User: What surface does this minibinder cover on its target, a DUF427 domain-containing protein from leotiomyceta?

Target: MLNPATFPRPPACEKTSRHLTVTLQNGTKVADTKEAYWVLETYHPPTYYLPASSLLVPKSKSSARSTYCEWKGFATYWDIEGVKGKAWSYEDPSERFKALKGYLSFYAEPWECQVDGEVVVAQPGDFYGGWMTSDIQRESVKGAPGTRHW

Starting binder: GKSMKEKMLDSLKKAAKDIKGKNEKEAEKRIKKAIKDLKKEWEKAKKEGDSEAMDRAKSDFMVNVNDVRKEFGVDYKGFLERATRIMRRHLP

Predicted starting complex, target first:
């Protein structure tokens, strides 16, 4: 059982051998890998970063969307197979997170994301992109009702 | 100590040595507005206890600062790093 309340801040970035897949609703496989990083930050489920080489379809830079993470830097957003701005990467990450350069992360929706064969549920809220799986203590994750004051 | 506005404007002036008068003033105007918007949204989110809105306010601020950097040719590599440190110190 993973407890996000015990995850570090500044976040940890670690390799994971978990099997990650990202699929469109129509069945088209977007990404498939066992060679990813995960980022572990207090009150967030793991955020997975898949190597660019695991992407099985082309991507294009999304117009108009950018966000900033105080730890990792500016995120670049991507359009993939008509799904707009639901995948991101850090193309010039901070030194602490340089291993993530060019790695792709995906919101749980509208994709079908899986971790070791388990379908991922989206982290609550509109801003965060963590992947919820059954091994995560849900009460320790930002975005759920009652956590807005964290 | 110096306010967040003072620190950001000092950093811009150091970074903007190659920007001529009118463009420097416009860049300063944009930074002042970004700081005003950040303080407004941060204080609102903090009063409401909305940590997602607090994180979003920080993100929006840094995006605006980066837009100013790109639009006005503020090509000092350390500018964004300094802006991040200033923001973190004043809005932990």
């Amino acid at each position: 059982m993973l407890n996000p309340a015990t995850f570090p801040r500044p976040p940890a970035c670690e390799k994971t051998s978990r099997h990650l897949t990202v699929t469109l609703q129509n069945g088209t496989k977007v990404a498939d890998t066992k060679e990813a990083y995960w980022v572990l930050e207090t009150y967030h489920p793991p955020t997975y970063y898949l190597p660019a080489s695991s992407l099985l379809v082309p991507k294009s830079k999304s117009s108009a969307r950018s966000t900033y993470c105080e730890w990792k830097g500016f995120a670049t957003y991507w359009d993939i197979e008509g799904v707009k701005g639901k995948a991101w990467s850090y193309e010039d990450p901070s030194e602490r997170f340089k291993a993530l350069k060019g790695y792709l992360s995906f919101y749980a929706e509208p994709w079908e994301c899986q971790v070791d064969g388990e379908v991922v549920v989206a982290q609550p809220g509109d801003f965060y992109g963590g992947w919820m799986t059954s091994d995560i203590q849900r009460e320790s994750v930002k975005g759920a009702p009652g956590t807005r004051h964290w | 100590g110096k306010s967040m506005k003072e620190k950001m404007l000092d950093s811009l002036k150091k970074a903007a040595k190659d920007i001529k008068g009118k463009n420097e003033k416009e860049a300063e105007k944009r930074i002042k507005k970004a700081i005003k918007d950040l303080k407004k949204e941060w204080e609102k989110a903090k009063k409401e206890g909305d940590s997602e809105a607090m994180d979003r306010a920080k993100s929006d601020f840094m995006v605006n600062v980066n837009d100013v950097r790109k639009e006005f040719g503020v090509d000092y590599k350390g500018f964004l790093e300094r802006a991040t440190r200033i923001m973190r110190r004043h809005l932990p």

Reply: It covers a strand patch carrying the target's Tyr68 and Phe74, with Glu70 alongside, and loops bearing Phe127, Tyr128, Lys142 and Trp150. Binder helix 3 makes most contacts, joined by helix 4. Every structure and effect on binding here is computed by a prediction model, not measured.

User: The first step is Asp55Ala/Lys58Pro/Val63Ala. What does it replace?

Reply: Binder Asp55 touches the target's Phe127, hydrogen-bonds to Tyr128 and pairs with Lys142. Lys58 pairs with Glu70, and Val63 meets Ser66, Thr67 and Phe74. The variant is expected to be a far weaker binder. It has no reliable placement, plausibly because it loses these side chains while proline disrupts helix 3.

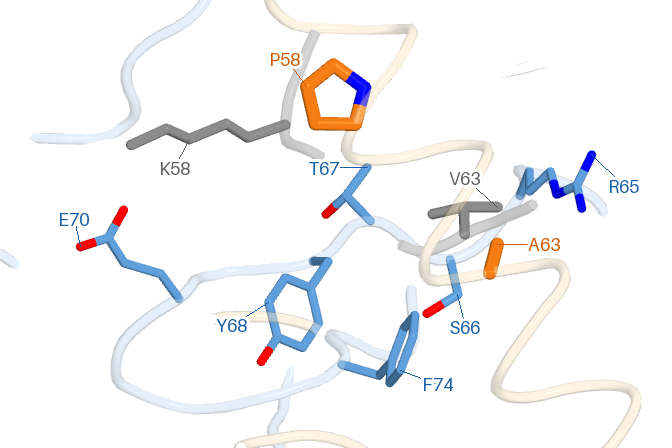
Val63Ala and Lys58Pro near Tyr68, Glu70 and Phe74, with old side chains gray, new ones orange and target residues blue. Throughout, dashed lines are the polar contacts of just the one model drawn; the discussion ignores those that don't recur across predictions.

User: What about Val65Ala/Thr84Leu?

Reply: Binder Val65 has no steady target contact, while Thr84 hydrogen-bonds to the target's Tyr68. The modelled interface improves, making this the current lead. Leu84 rests against Tyr68, whose ring may suit a hydrophobic neighbor, though Ala65 could contribute indirectly. Binder Ser51 and Glu52 gain backbone hydrogen bonds to Tyr128, and Ser51 reaches Lys142 but loses Arg148. Val63 leaves Phe74.

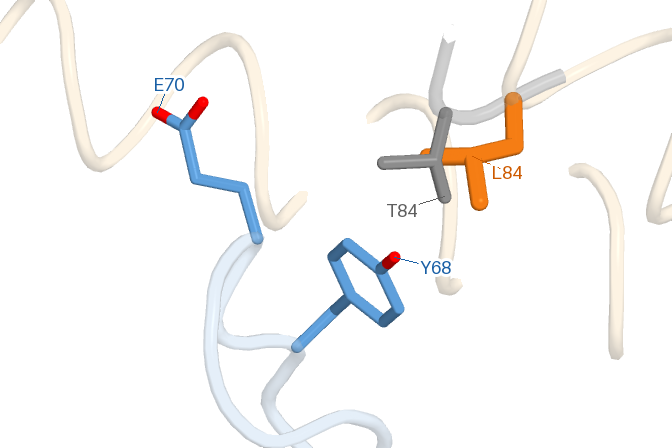
Thr84Leu beside the target's Tyr68 and Glu70.

User: How does Glu52Met/Lys58Arg/Met87Val fare?

Reply: Binder Glu52 lies against the target's Phe127 and Tyr128 and hydrogen-bonds to the backbone of Asp126 and Phe127. Lys58 pairs with Glu70, and Met87 grazes Tyr68 and Glu70. This variant scores below the current lead. Arg58 keeps the salt bridge, Val87 loses touch, and binder Arg56 gains a pairing with Asp126. Met52 keeps the packing without the hydrogen bonds, a likely cost.

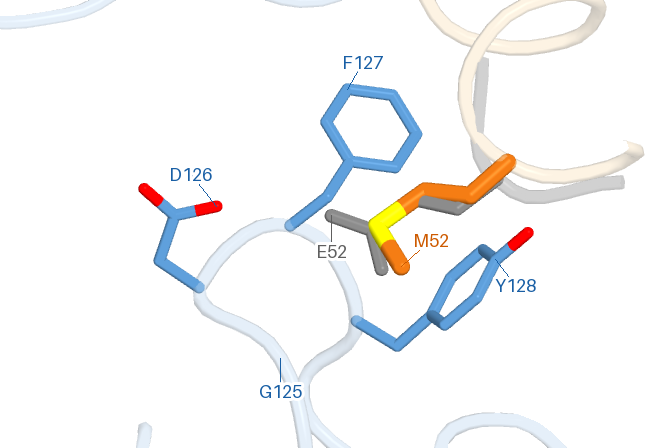
Glu52Met beside the target's Asp126, Phe127 and Tyr128.

User: And Leu80Pro/Arg88Tyr, in helix 4?

Reply: Binder Leu80 contacts the target's Phe74, and Arg88 hydrogen-bonds to the Glu70 backbone. The pair is computed to be unfavorable. Pro80 loses Phe74, Tyr88 merely leans on Glu70, and binder Ser51 leaves Lys142. The lost contacts or a proline-strained helix could be responsible.

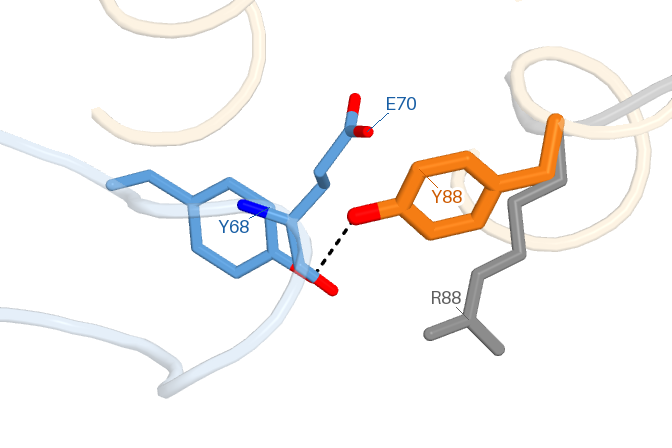
Arg88Tyr near the target's Tyr68 and Glu70.

User: What happens with Lys58Trp/Met62Val?

Reply: Binder Lys58 forms a salt bridge with Glu70, and Met62 spans the target's Tyr68 and Phe74. By the model, this design is much less likely to bind. Its position is uncertain, but tryptophan brings bulk without charge, and valine may be too short to reach both rings.

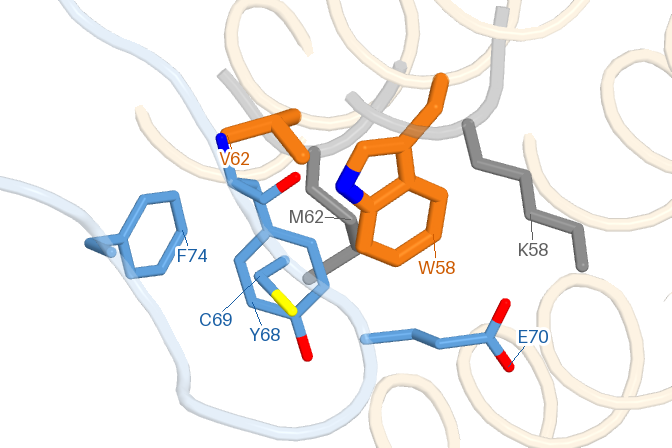
Met62Val and Lys58Trp near the target's Tyr68, Glu70 and Phe74, overlaid on the earlier pose.

User: Where does Gly49Tyr/Arg56Phe/Asn66Leu lead?

Reply: Binder Gly49 brushes the target's stretch from Thr147 to Trp150, Arg56 lies against Phe127, and Asn66 against Phe74. The modelled interface deteriorates sharply. With no dependable arrangement, the contacts cannot show which substitution is responsible.

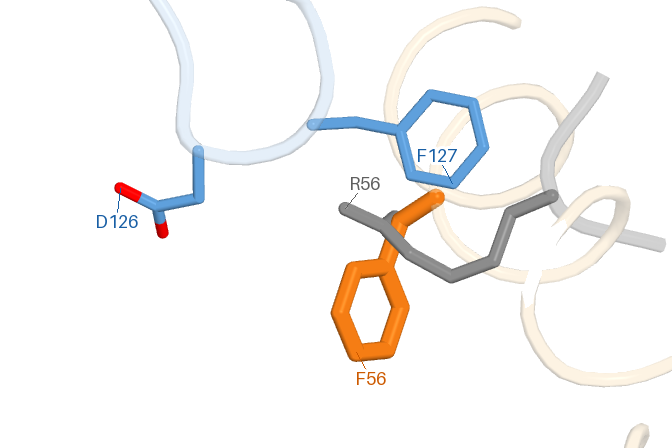
Arg56Phe near the target's Asp126 and Phe127, overlaid on the earlier pose.

User: What does Glu52Arg/Ser59Pro do?

Reply: Binder Glu52 grips the target's loop around Phe127, while Ser59 hydrogen-bonds to the Tyr68 backbone and touches Tyr68 and Phe127. The result scores far below the current lead. The model cannot place it with confidence. Arginine presumably cannot accept glutamate's hydrogen bonds, and proline removes a hydroxyl while straining the helix.

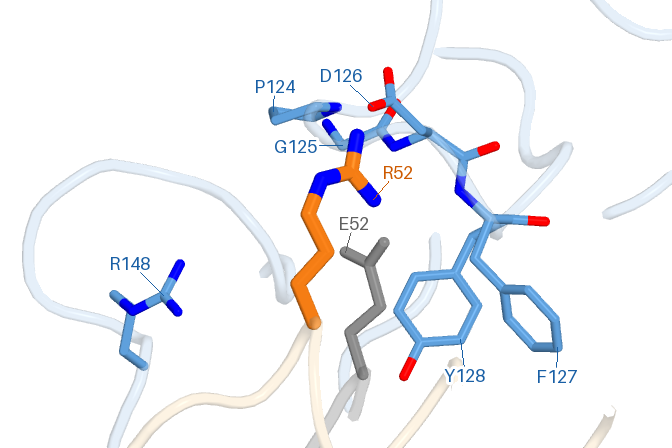
Glu52Arg near the target's Asp126, Phe127 and Tyr128, overlaid on the earlier pose.

User: How about Met8Ile/Asn64Asp/Met87Arg?

Reply: Binder Met8 and Asn64 make no steady target contact, and Met87 only skims Tyr68 and Glu70. This design is expected to be a stronger binder and becomes the current lead. Arg87 forms a salt bridge with the target's Glu70, which binder Lys58 gives up. Helix 4 may offer a better approach to that acid, although Ile8 and Asp64, still out of contact, could also matter.

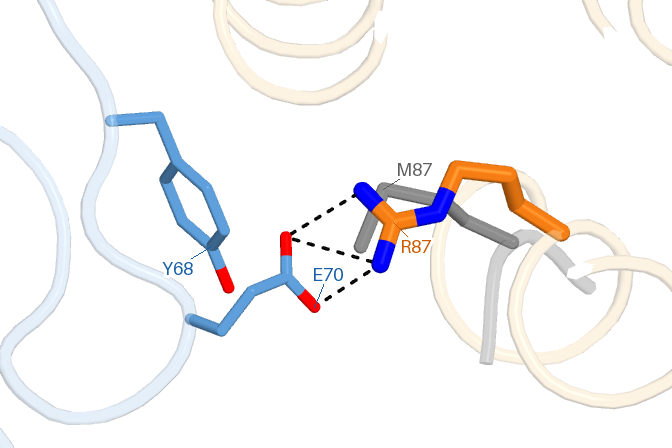
Met87Arg beside the target's Tyr68 and Glu70.

User: What follows from Lys46Glu/Val63Pro/Leu80Phe?

Reply: Binder Lys46 grazes the target's Trp150, Val63 sits on Ser66 and Thr67, and Leu80 on Phe74. The combination is computed to be strongly unfavorable. No trustworthy pose emerges, and proline within helix 3 is one suspect.

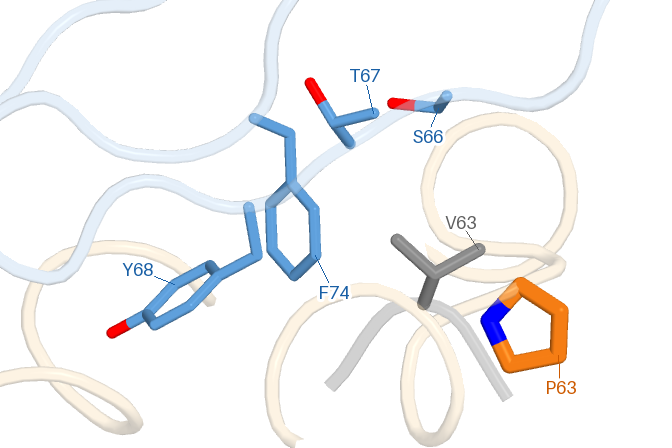
Val63Pro near the target's Ser66, Thr67 and Tyr68.

User: And Gly49Pro/Leu80Met/Arg88Tyr?

Reply: Binder Gly49 just reaches the target's Thr147, Leu80 meets Phe74, and Arg88 now holds Glu70 by both backbone and charge. The modelled interface deteriorates greatly. Pro49 meets His149, but Met80 loses Phe74 and Tyr88 hardly reaches Glo70's position. Binder Lys58 regains Glu70, while Ser51 loses its bond to Tyr128 and Glu52 leaves Gly125. Loosening helix 4 at both positions probably contributes.

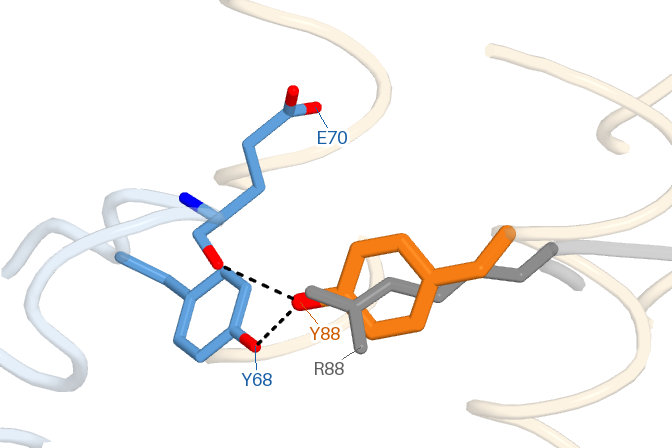
Arg88Tyr near the target's Tyr68 and Glu70.

User: What is the prediction for Asp50Ser/Asn66Glu?

Reply: Binder Asp50 has no steady contact in the current lead, and Asn66 touches the target's Phe74. A much weaker binder is expected. Its placement is unresolved, though a negative charge may sit poorly beside that ring.

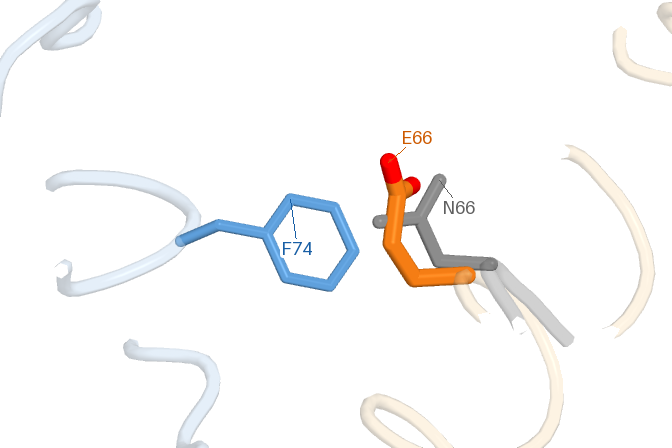
Asn66Glu near the target's Phe74, overlaid on the earlier pose.

User: What about Asp55Asn/Met62Phe/Leu80Phe?

Reply: Binder Asp55 engages the target's Phe127, Tyr128 and Lys142, Met62 covers Tyr68 and Phe74, and Leu80 touches Phe74. The variant falls far below the current lead in the predictions. Asn55 retains only Phe127 and Phe62 only Tyr68, while Phe80 reaches both Tyr68 and Phe74. Binder Ser51 loses its bond to Tyr128, and Ser59 leaves Phe127. The extra aromatic bulk apparently cannot offset the lost polar contacts.

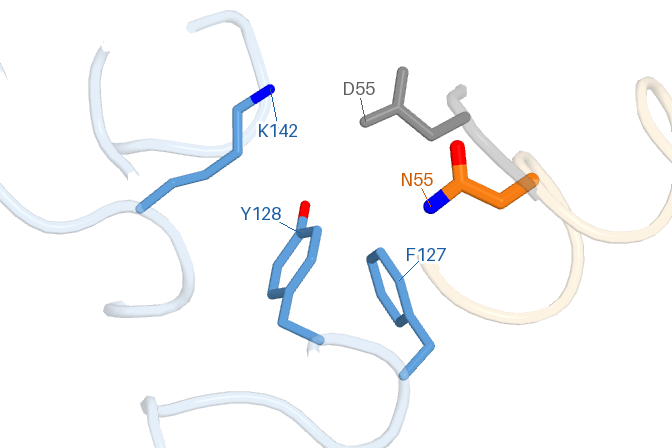
Asp55Asn beside the target's Phe127, Tyr128 and Lys142.

User: How does Glu52Ile/Asp55Tyr/Val63Arg do?

Reply: Binder Glu52 and Asp55 hydrogen-bond to the target's loop carrying Phe127 and Tyr128, and Val63 rests on Ser66 and Thr67. Binding is far less likely, by the model. No convincing pose remains, perhaps because both acidic anchors disappear together.

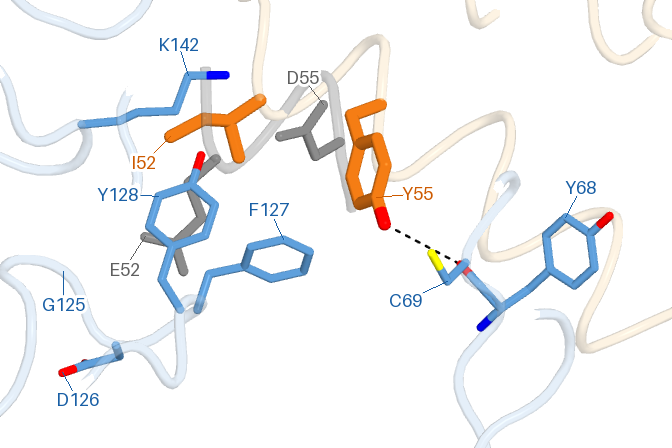
Asp55Tyr and Glu52Ile near the target's Phe127, Tyr128 and Lys142.

User: And Ser11Asn/Asn66Glu?

Reply: Binder Ser11 has no steady target contact, while Asn66 lies against Phe74. The step is computed to be very unfavorable. The binder shifts, Glu66 only brushes Phe74, and Arg88 lets go of Glu70. Both designs carrying Glu66 fare similarly, which implicates it, though it never appears alone.

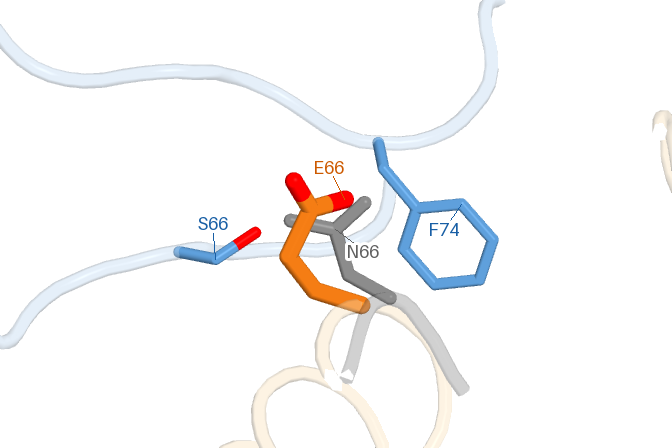
Asn66Glu near the target's Ser66 and Phe74, with the old binder overlaid on the new pose.

User: What comes of Arg30Tyr/Ala53Gly/Leu80Val?

Reply: Binder Arg30 and Ala53 lack steady target contacts, and Leu80 touches Phe74. The variant scores about level with the current lead, which stays. Val80 keeps Phe74 and binder Tyr76 joins it, so a smaller hydrophobic residue seems tolerable here. Binder Arg56 pairs with the target's Asp126, but Glu52 also nears that acid, possibly offsetting the gain.

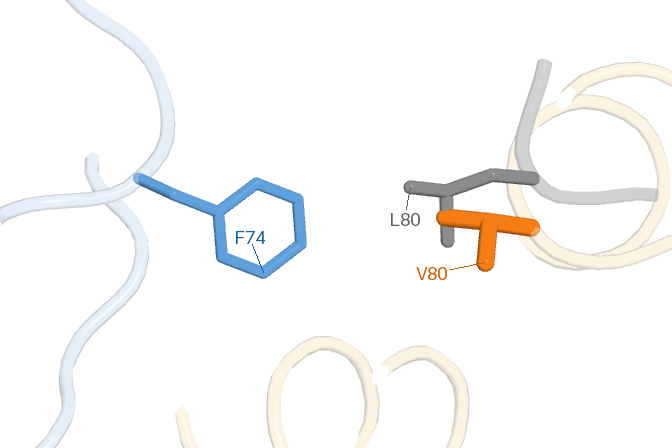
Leu80Val beside the target's Phe74.

User: Which design is best overall, and what does this target want?

Reply: The best carries Met8Ile/Asn64Asp/Val65Ala/Thr84Leu/Met87Arg. It is expected to be a far stronger binder than the start, with a confidently modelled interface.

Final binder: GKSMKEKILDSLKKAAKDIKGKNEKEAEKRIKKAIKDLKKEWEKAKKEGDSEAMDRAKSDFMVDANDVRKEFGVDYKGFLERALRIRRRHLP

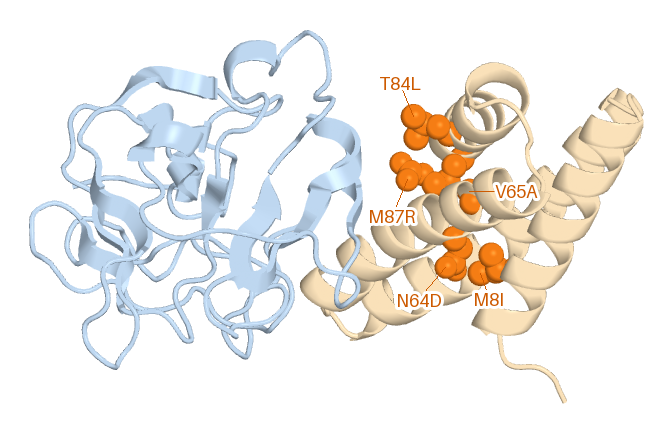
The final complex, with the target pale blue, the binder pale orange and side chains that differ from the start as orange spheres.

The predictions favor acidic binder residues at 52 and 55, with Glu52 bonding to the target's loop backbone and Asp55 to Tyr128 and Lys142. They favor small, polar Ser59 against the Tyr68 backbone, and aliphatic side chains at 62, 63, 80 and 84 over the patch from Ser66 to Phe74. Neutral Asn66 appears to suit Phe74, and arginines at 87 and 88 complement Glu70. Features to avoid are prolines in the contact helices, loss of either acidic anchor, glutamate at 66 and tyrosine at 88. Because substitutions always come in groups, each preference remains an inference.